The binder covers one face of a β-sheet in a DUF4136 domain-containing protein from Ekhidna, along with an exposed strand edge and nearby loops. This surface mixes hydrophobic side chains with polar and charged ones. The binder, a 66-residue miniprotein, lays its helix across the face and pairs its second strand with the edge. All structures and binding outcomes here are computed, with no affinity measurements behind them.

Target sequence: MKKWIFIAFISLSGCSPRVVSYLNENAHFKTFETYRLVSAKSESKNVAPENSMIFDLIRQNIHNEMERRDYIKSNVTPDLTLRYEVVSNTRVENDNNQNFGLYPTFRINSRTIYESILLLELTDQNKKLVWQGSYDLAQEKKEKKASRAIEKAVGHIFTTFPYRAKSTLIDESLKSNNKKKESKK

Starting binder, the initial working design: QRKLLPNGEYEFPILLIDEGRTYHLRVYLRRDGSYRFERDHPEFMTPRMKRHVRIFFRRFARYLYQ

Predicted structure:
Amino acid sequence: MKKWIFIAFISLSGCSPRVVSYLNENAHFKTFETYRLVSAKSESKNVAPENSMIFDLIRQNIHNEMERRDYIKSNVTPDLTLRYEVVSNTRVENDNNQNFGLYPTFRINSRTIYESILLLELTDQNKKLVWQGSYDLAQEKKEKKASRAIEKAVGHIFTTFPYRAKSTLIDESLKSNNKKKESKK
Amino acid sequence: QRKLLPNGEYEFPILLIDEGRTYHLRVYLRRDGSYRFERDHPEFMTPRMKRHVRIFFRRFARYLYQ
């Protein structure tokens, strides 16, 4: 019995990365097929989305995961809005400050991404929250390429969203981030 | 689906995945993004993990208190 506990402890050191999520299992998943993708920060400030390689990678990986689930990108009366945001996880939070995060000028690049939390939020046409997931990218600090780190981070978050478009059935294959290296599509 | 309680807290379920374990937890969330769990959970949360969870709930709270 003590041997099993000791062995299990060693095995757990290489287990799945930390994800925090909320899923509304009572959402009307049969009605969902189309989505639009929006930068939460840009939306709140009414400015254009950030145009950088890091955010291009985030958007592309989100589209890939949604496409894997049979959702269709559309800006014409979409059923869903998917919002993304990257927030510093290393700056000291000011208790007297009402802002999330500490500095509005925190820049995201291939170095600072490992100091960041990626958040994804999915809402329906009535602005009701369907799903929210988040990932601390420091967990990917061993990755030399930011593209790899982002791919893993988005994939791990999406393991908490196991629904295909127009279906109320949970697809268990979507609950794992078992991606292999592949040629570019 | 739970609602805003008389004491100003919002009650809801979450999924927490940590170190290969999946926790289905009930949480009480306040307007400032602070939170508490309904029952005992592992108390191994590092400062970095606590900050991650706080960021999650502060963003989540904007959908509950609008």

The first mutant is F60H, in the binder's helix, where the phenylalanine rests against target Y22, L129 and Q132. Predicted affinity is about the same. The histidine only grazes Q132, while binder I55 picks up target I117, so this design seems able to manage without the phenyl ring's packing. The replacement is not kept.

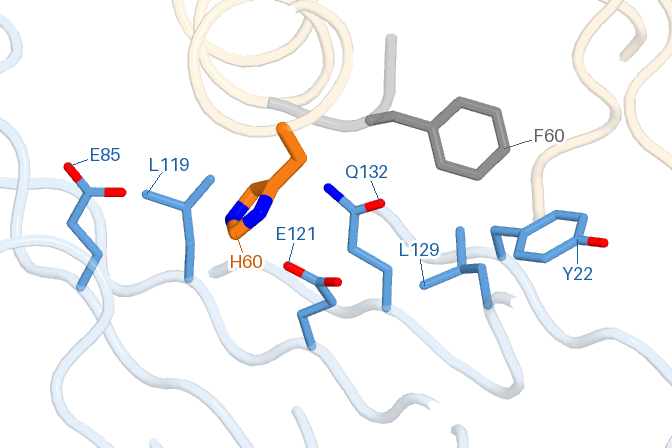
Binder F60H near target Y22, L129 and Q132, with the old side chain gray, the new one orange and target residues blue. In every panel, a dashed line is a polar contact in that particular model; some don't hold up in repeat predictions, and the text doesn't count them.

M49Q replaces a helix methionine that lies against target R18. The predicted effect is neutral. Glutamine lies against the same arginine, probably because it has similar length and flexibility.

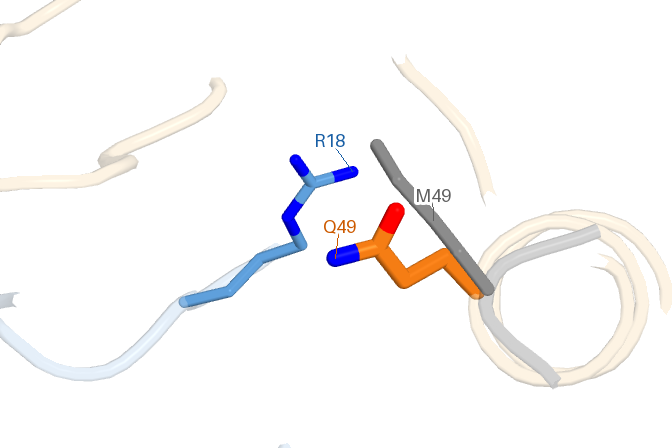
Binder M49Q beside target R18.

D18E and Y63A come together. Binder D18, on the second strand, just reaches target R18, while binder Y63 hydrogen-bonds to target E121 and covers T123 and L129. Predicted binding is essentially unchanged. The longer glutamate forms a salt bridge with R18, and the alanine gives up nearly all the tyrosine's contacts. A gain may offset a loss, or neither may matter much.

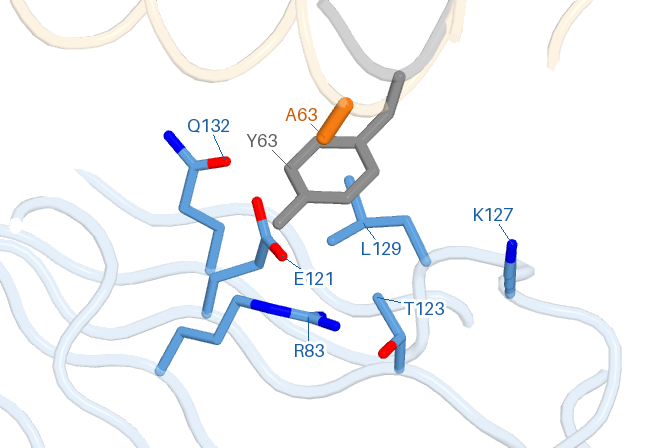
Binder Y63A with target E121, T123 and L129.

The next mutant pairs M49N, at the methionine beside target R18, with R58F, at a helix arginine that has no consistent partner. The pair is predicted to be neutral. The asparagine hydrogen-bonds to R18, and the phenylalanine meets target F100 and Y103. Meanwhile binder R48 leaves target N89 and binder R62 comes near the like-charged target R83, which may cancel any benefit.

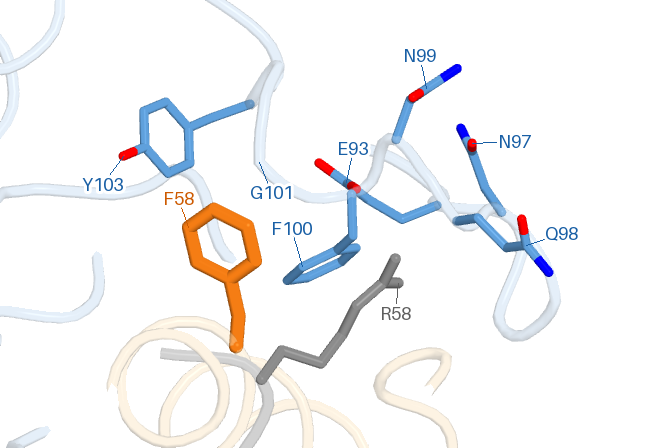
Binder R58F with target F100, Y103 and their neighbours.

I17E and G20L alter the binder's pairing strand and the loop after it. I17 makes a main-chain hydrogen bond with target V19, and G20 skims target C15 and S16. Predicted affinity hardly moves. The glutamate keeps the strand pairing, which uses only backbone atoms, and the leucine merely brushes target L12, presumably burying too little to matter.

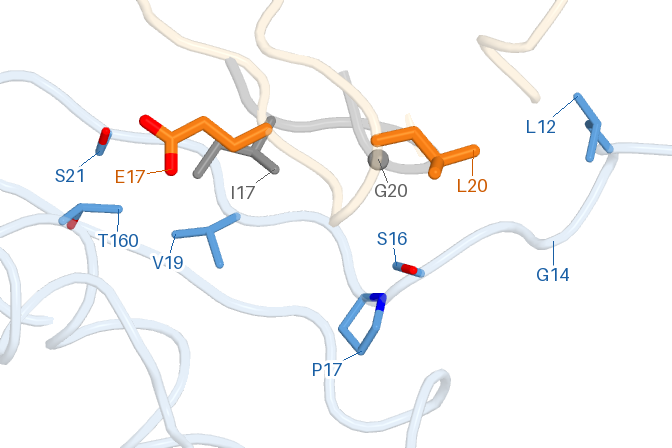
Binder I17E and G20L with target L12, S16, P17 and V19.

I17M changes only that isoleucine, whose backbone pairs with target V19. It is neither a better nor a poorer predicted binder. Methionine preserves the hydrogen bond and extends to target T160, a contact that apparently adds little.

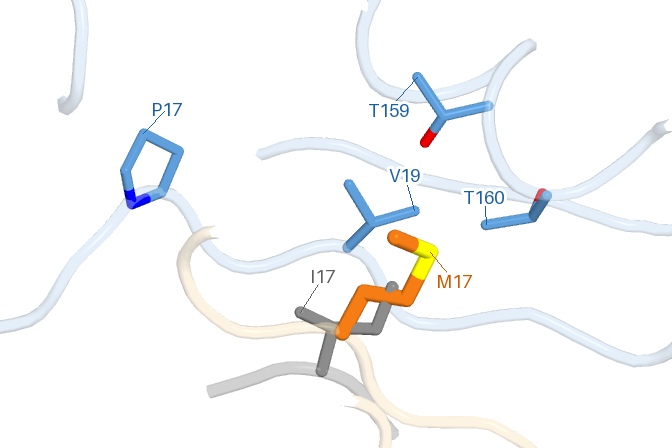
Binder I17M near target V19 and T160.

G20L now accompanies Y63N, replacing the glycine near target C15 and S16 and the tyrosine over target E121, T123 and L129. The predicted effect is again neutral. The leucine makes only glancing contact with C15, and the asparagine retains a hydrogen bond to E121 without the ring's packing. That packing looks dispensable here.

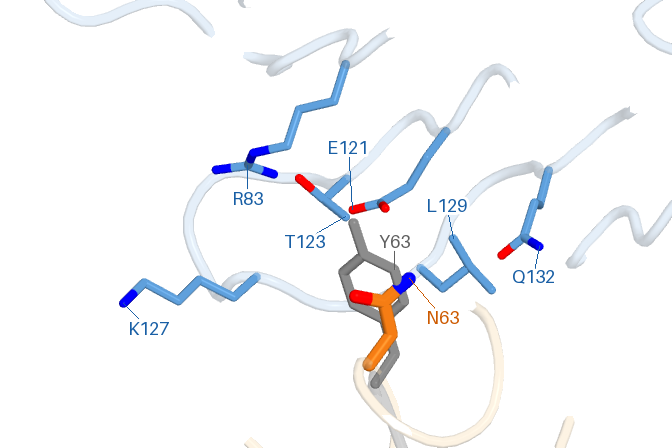
Binder Y63N with target E121, T123 and L129.

L15Y and F60W enlarge two binder side chains. L15 pairs with the backbone of target S21 and touches T160, and F60 sits on target Y22, L129 and Q132. Predicted binding stays level. The tyrosine keeps the pairing but loses T160, while the tryptophan keeps the phenylalanine's partners and adds a hydrogen bond to Q132. The extra bulk seems to be accommodated without net benefit, and the starting sequence remains the working design.

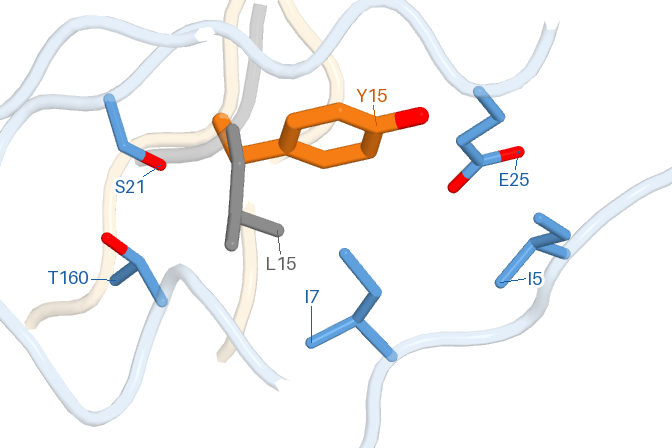
Binder L15Y with target S21, E25 and T160.

F56L replaces a helix phenylalanine that nestles among target V20, S21, Q132 and G133 and hydrogen-bonds to Q132 through its backbone. Predicted affinity is lower. The mutant cannot be placed reliably on the target, so its contacts are unknown. Leucine plausibly lacks the reach and flat surface to fill the site, and F56 stays.

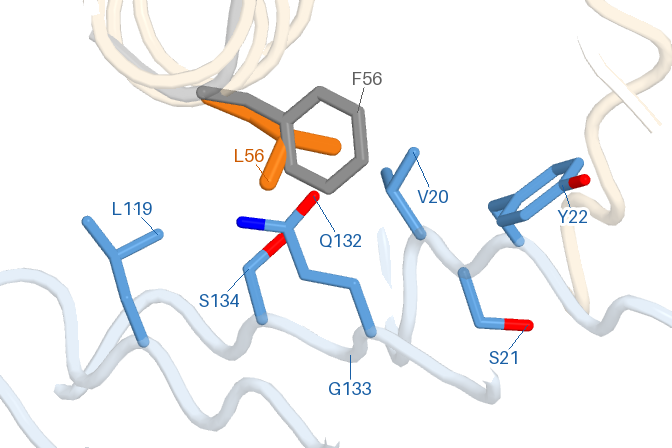
Binder F56L with target V20, S21, Q132 and G133.

R2A trims an arginine in the binder's N-terminal loop that makes no lasting contact with the target. Predicted binding is much stronger, and this mutant becomes the working design. The alanine lightly touches target Y22. Further away, binder I55 meets target I117, and binder R58 forms a salt bridge with target E85 and leans on V87. These contacts do not explain so large a change, since the I117 and E85 interactions also appear in neutral mutants. Removing a long, charged side chain may let the binder settle more easily near Y22.

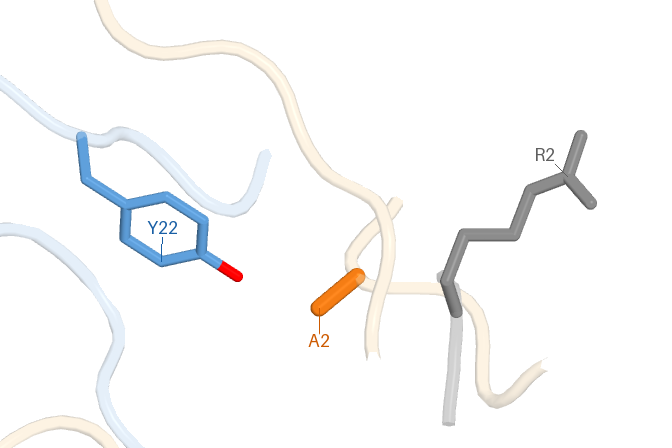
Binder R2A beside target Y22.

On this background, I17E is combined with R59K. Binder I17 now both pairs with and packs against target V19, and binder R59 forms salt bridges with target E85 and E121. The predicted effect is strongly negative. The glutamate loses the strand pairing and only skims target S13. The lysine holds E85 and touches target L119 but gives up E121, and binder R58 loses its contacts too. Either replacement could be responsible: lysine bridges carboxylates less readily than arginine, and I17E, though tolerated earlier, keeps its backbone bond in that mutant and not in this one.

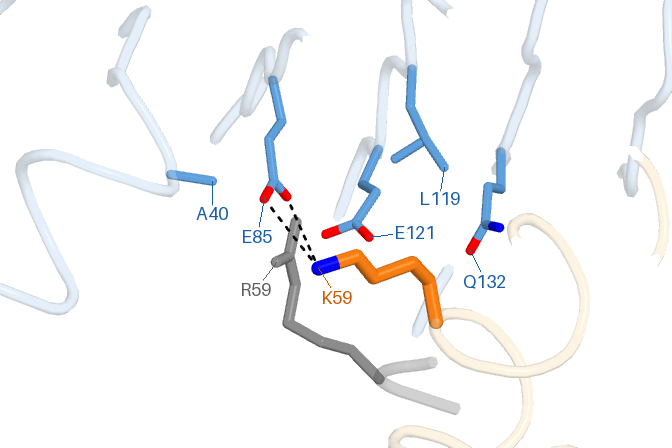
Binder R59K with target E85, L119 and E121.

D18E returns alongside F56I. In the working design, D18 has a salt bridge with target R18, and F56 contacts target V20, S21, Y22, Q132 and G133. This mutant is a far poorer predicted binder. The glutamate maintains the salt bridge, but the isoleucine contacts target L119 and S134 in place of the ring's partners, and binder R58 and Q66 lose their interactions. F56I is the likelier cause, given the result for F56L, although it is not tested alone.

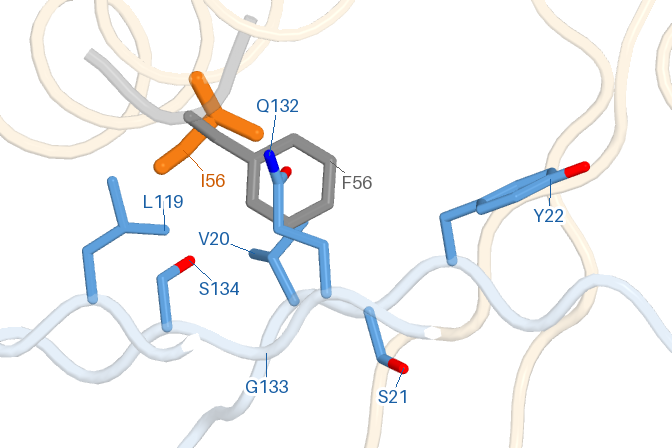
Binder F56I with target V20, Y22, L119, Q132 and S134.

F60L puts an aliphatic side chain where the phenylalanine meets target Y22, L129 and Q132. It is predicted to be deleterious and is set aside. Leucine touches the same residues, but binder I55 loses target I117 and binder R58 loses target E85 and V87, while binder L15 and R48 gain contacts. The smaller side chain may change how the helix is seated on this background.

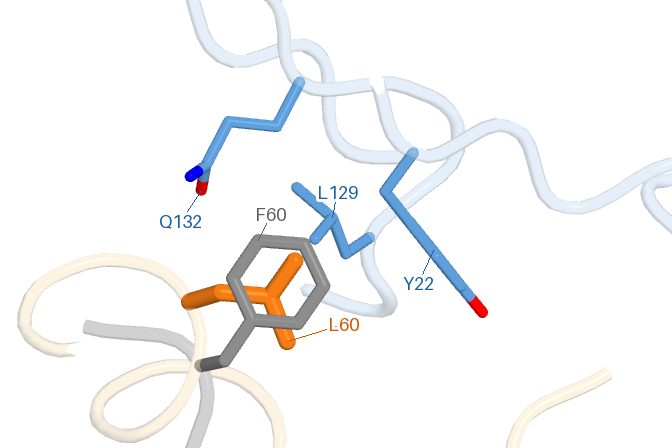
Binder F60L with target Y22, L129 and Q132.

Another mutant combines F60L with V53F. Binder V53, also in the helix, has no regular target contact, while F60 again starts on target Y22, L129 and Q132. Predicted affinity is higher, and both replacements enter the working design. The new phenylalanine reaches target V20, and the leucine keeps Y22 and Q132. Binder A2, L15 and L16 now pack against target Y22, T160 and P17 respectively, although binder D18 loses its salt bridge and I55 some packing. Since F60L alone lowers predicted affinity, V53F appears to supply the gain, probably by extending the hydrophobic contact around V20. Whether it needs the leucine is untested.

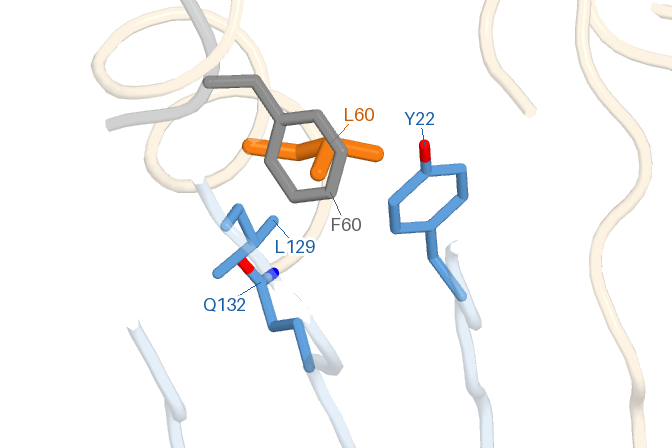
Binder F60L in the V53F double mutant, with target Y22, L129 and Q132.

E19G removes a binder loop glutamate that now forms a salt bridge with target R18. It is predicted to be neutral, so E19 is retained. Glycine scarcely reaches target S16, and the main-chain bond between binder E43 and target C15 disappears as well. These peripheral interactions probably contribute little.

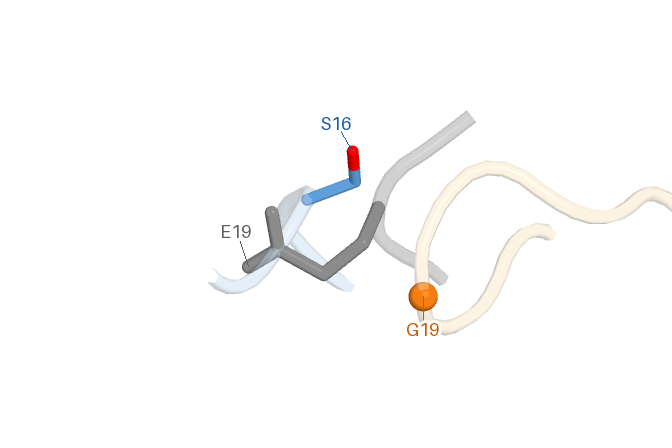
Binder E19G near target S16, with the old binder laid onto the new pose.

L15S and Y63R replace the strand leucine that pairs with target S21 and touches T160, and the helix tyrosine on target E121, T123 and L129. Predicted binding is much the same, and neither is kept. Serine preserves the backbone pairing but loses T160. Arginine makes a salt bridge with E121 and packs against L129, but it also lies close to target R83, where repulsion may offset the attraction.

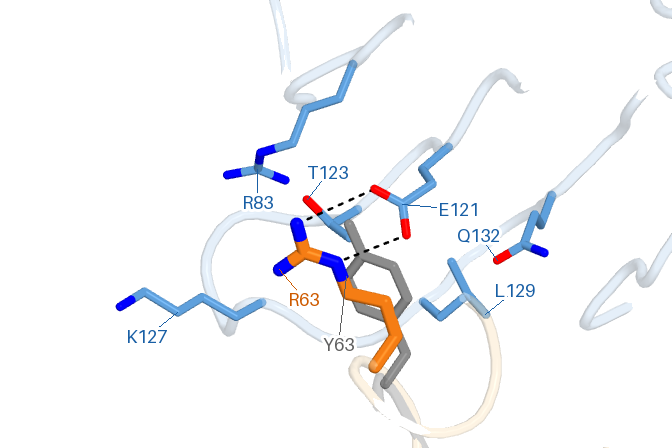
Binder Y63R with target R83, E121 and L129.

The best design of the series carries R2A, V53F and F60L. Its predicted affinity is far higher than that of the start, and its interface is modelled with confidence.

Final binder: QAKLLPNGEYEFPILLIDEGRTYHLRVYLRRDGSYRFERDHPEFMTPRMKRHFRIFFRRLARYLYQ

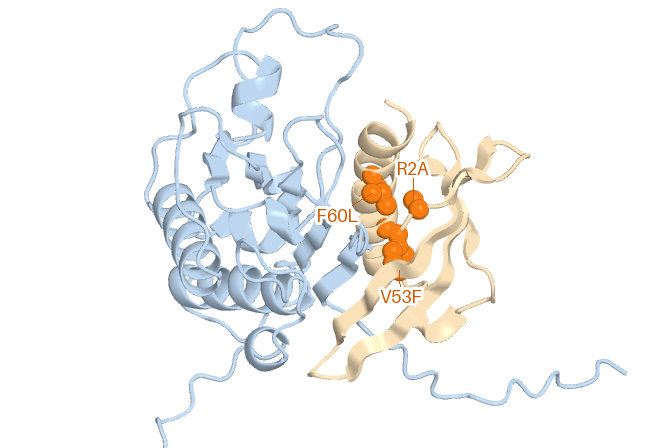
The whole final complex, with the target pale blue, the binder pale orange and the side chains from R2A, V53F and F60L as orange spheres.

For this target, the predictions favor a binder that pairs with the exposed strand and places aromatic side chains on the sheet beside it. The clearest preference is for phenylalanine at binder position 56, over target V20, S21, Y22 and Q132, as both mutants with an aliphatic residue there are poorer predicted binders. A second phenylalanine at 53, sharing V20, is favored, as is alanine over arginine at 2, next to target Y22. Binder position 60 depends on context: histidine and tryptophan are tolerated on the starting background, while leucine is favored only in the company of F53.

Binder positions 15 and 17 supply backbone hydrogen bonds to target S21 and V19, and accept varied side chains where that pairing survives. Along the helix, the models place binder H52 against target S134 and its neighbours, though no mutant tests it, and arginine is the safer choice at 59, facing target E85 and E121. Binder positions 19, 49 and 63 are permissive, and new polar contacts at 49 and 63 come with no net predicted gain. The changes to avoid, by these predictions, are removing the ring at 56, introducing leucine at 60 alone, and combining glutamate at 17 with lysine at 59.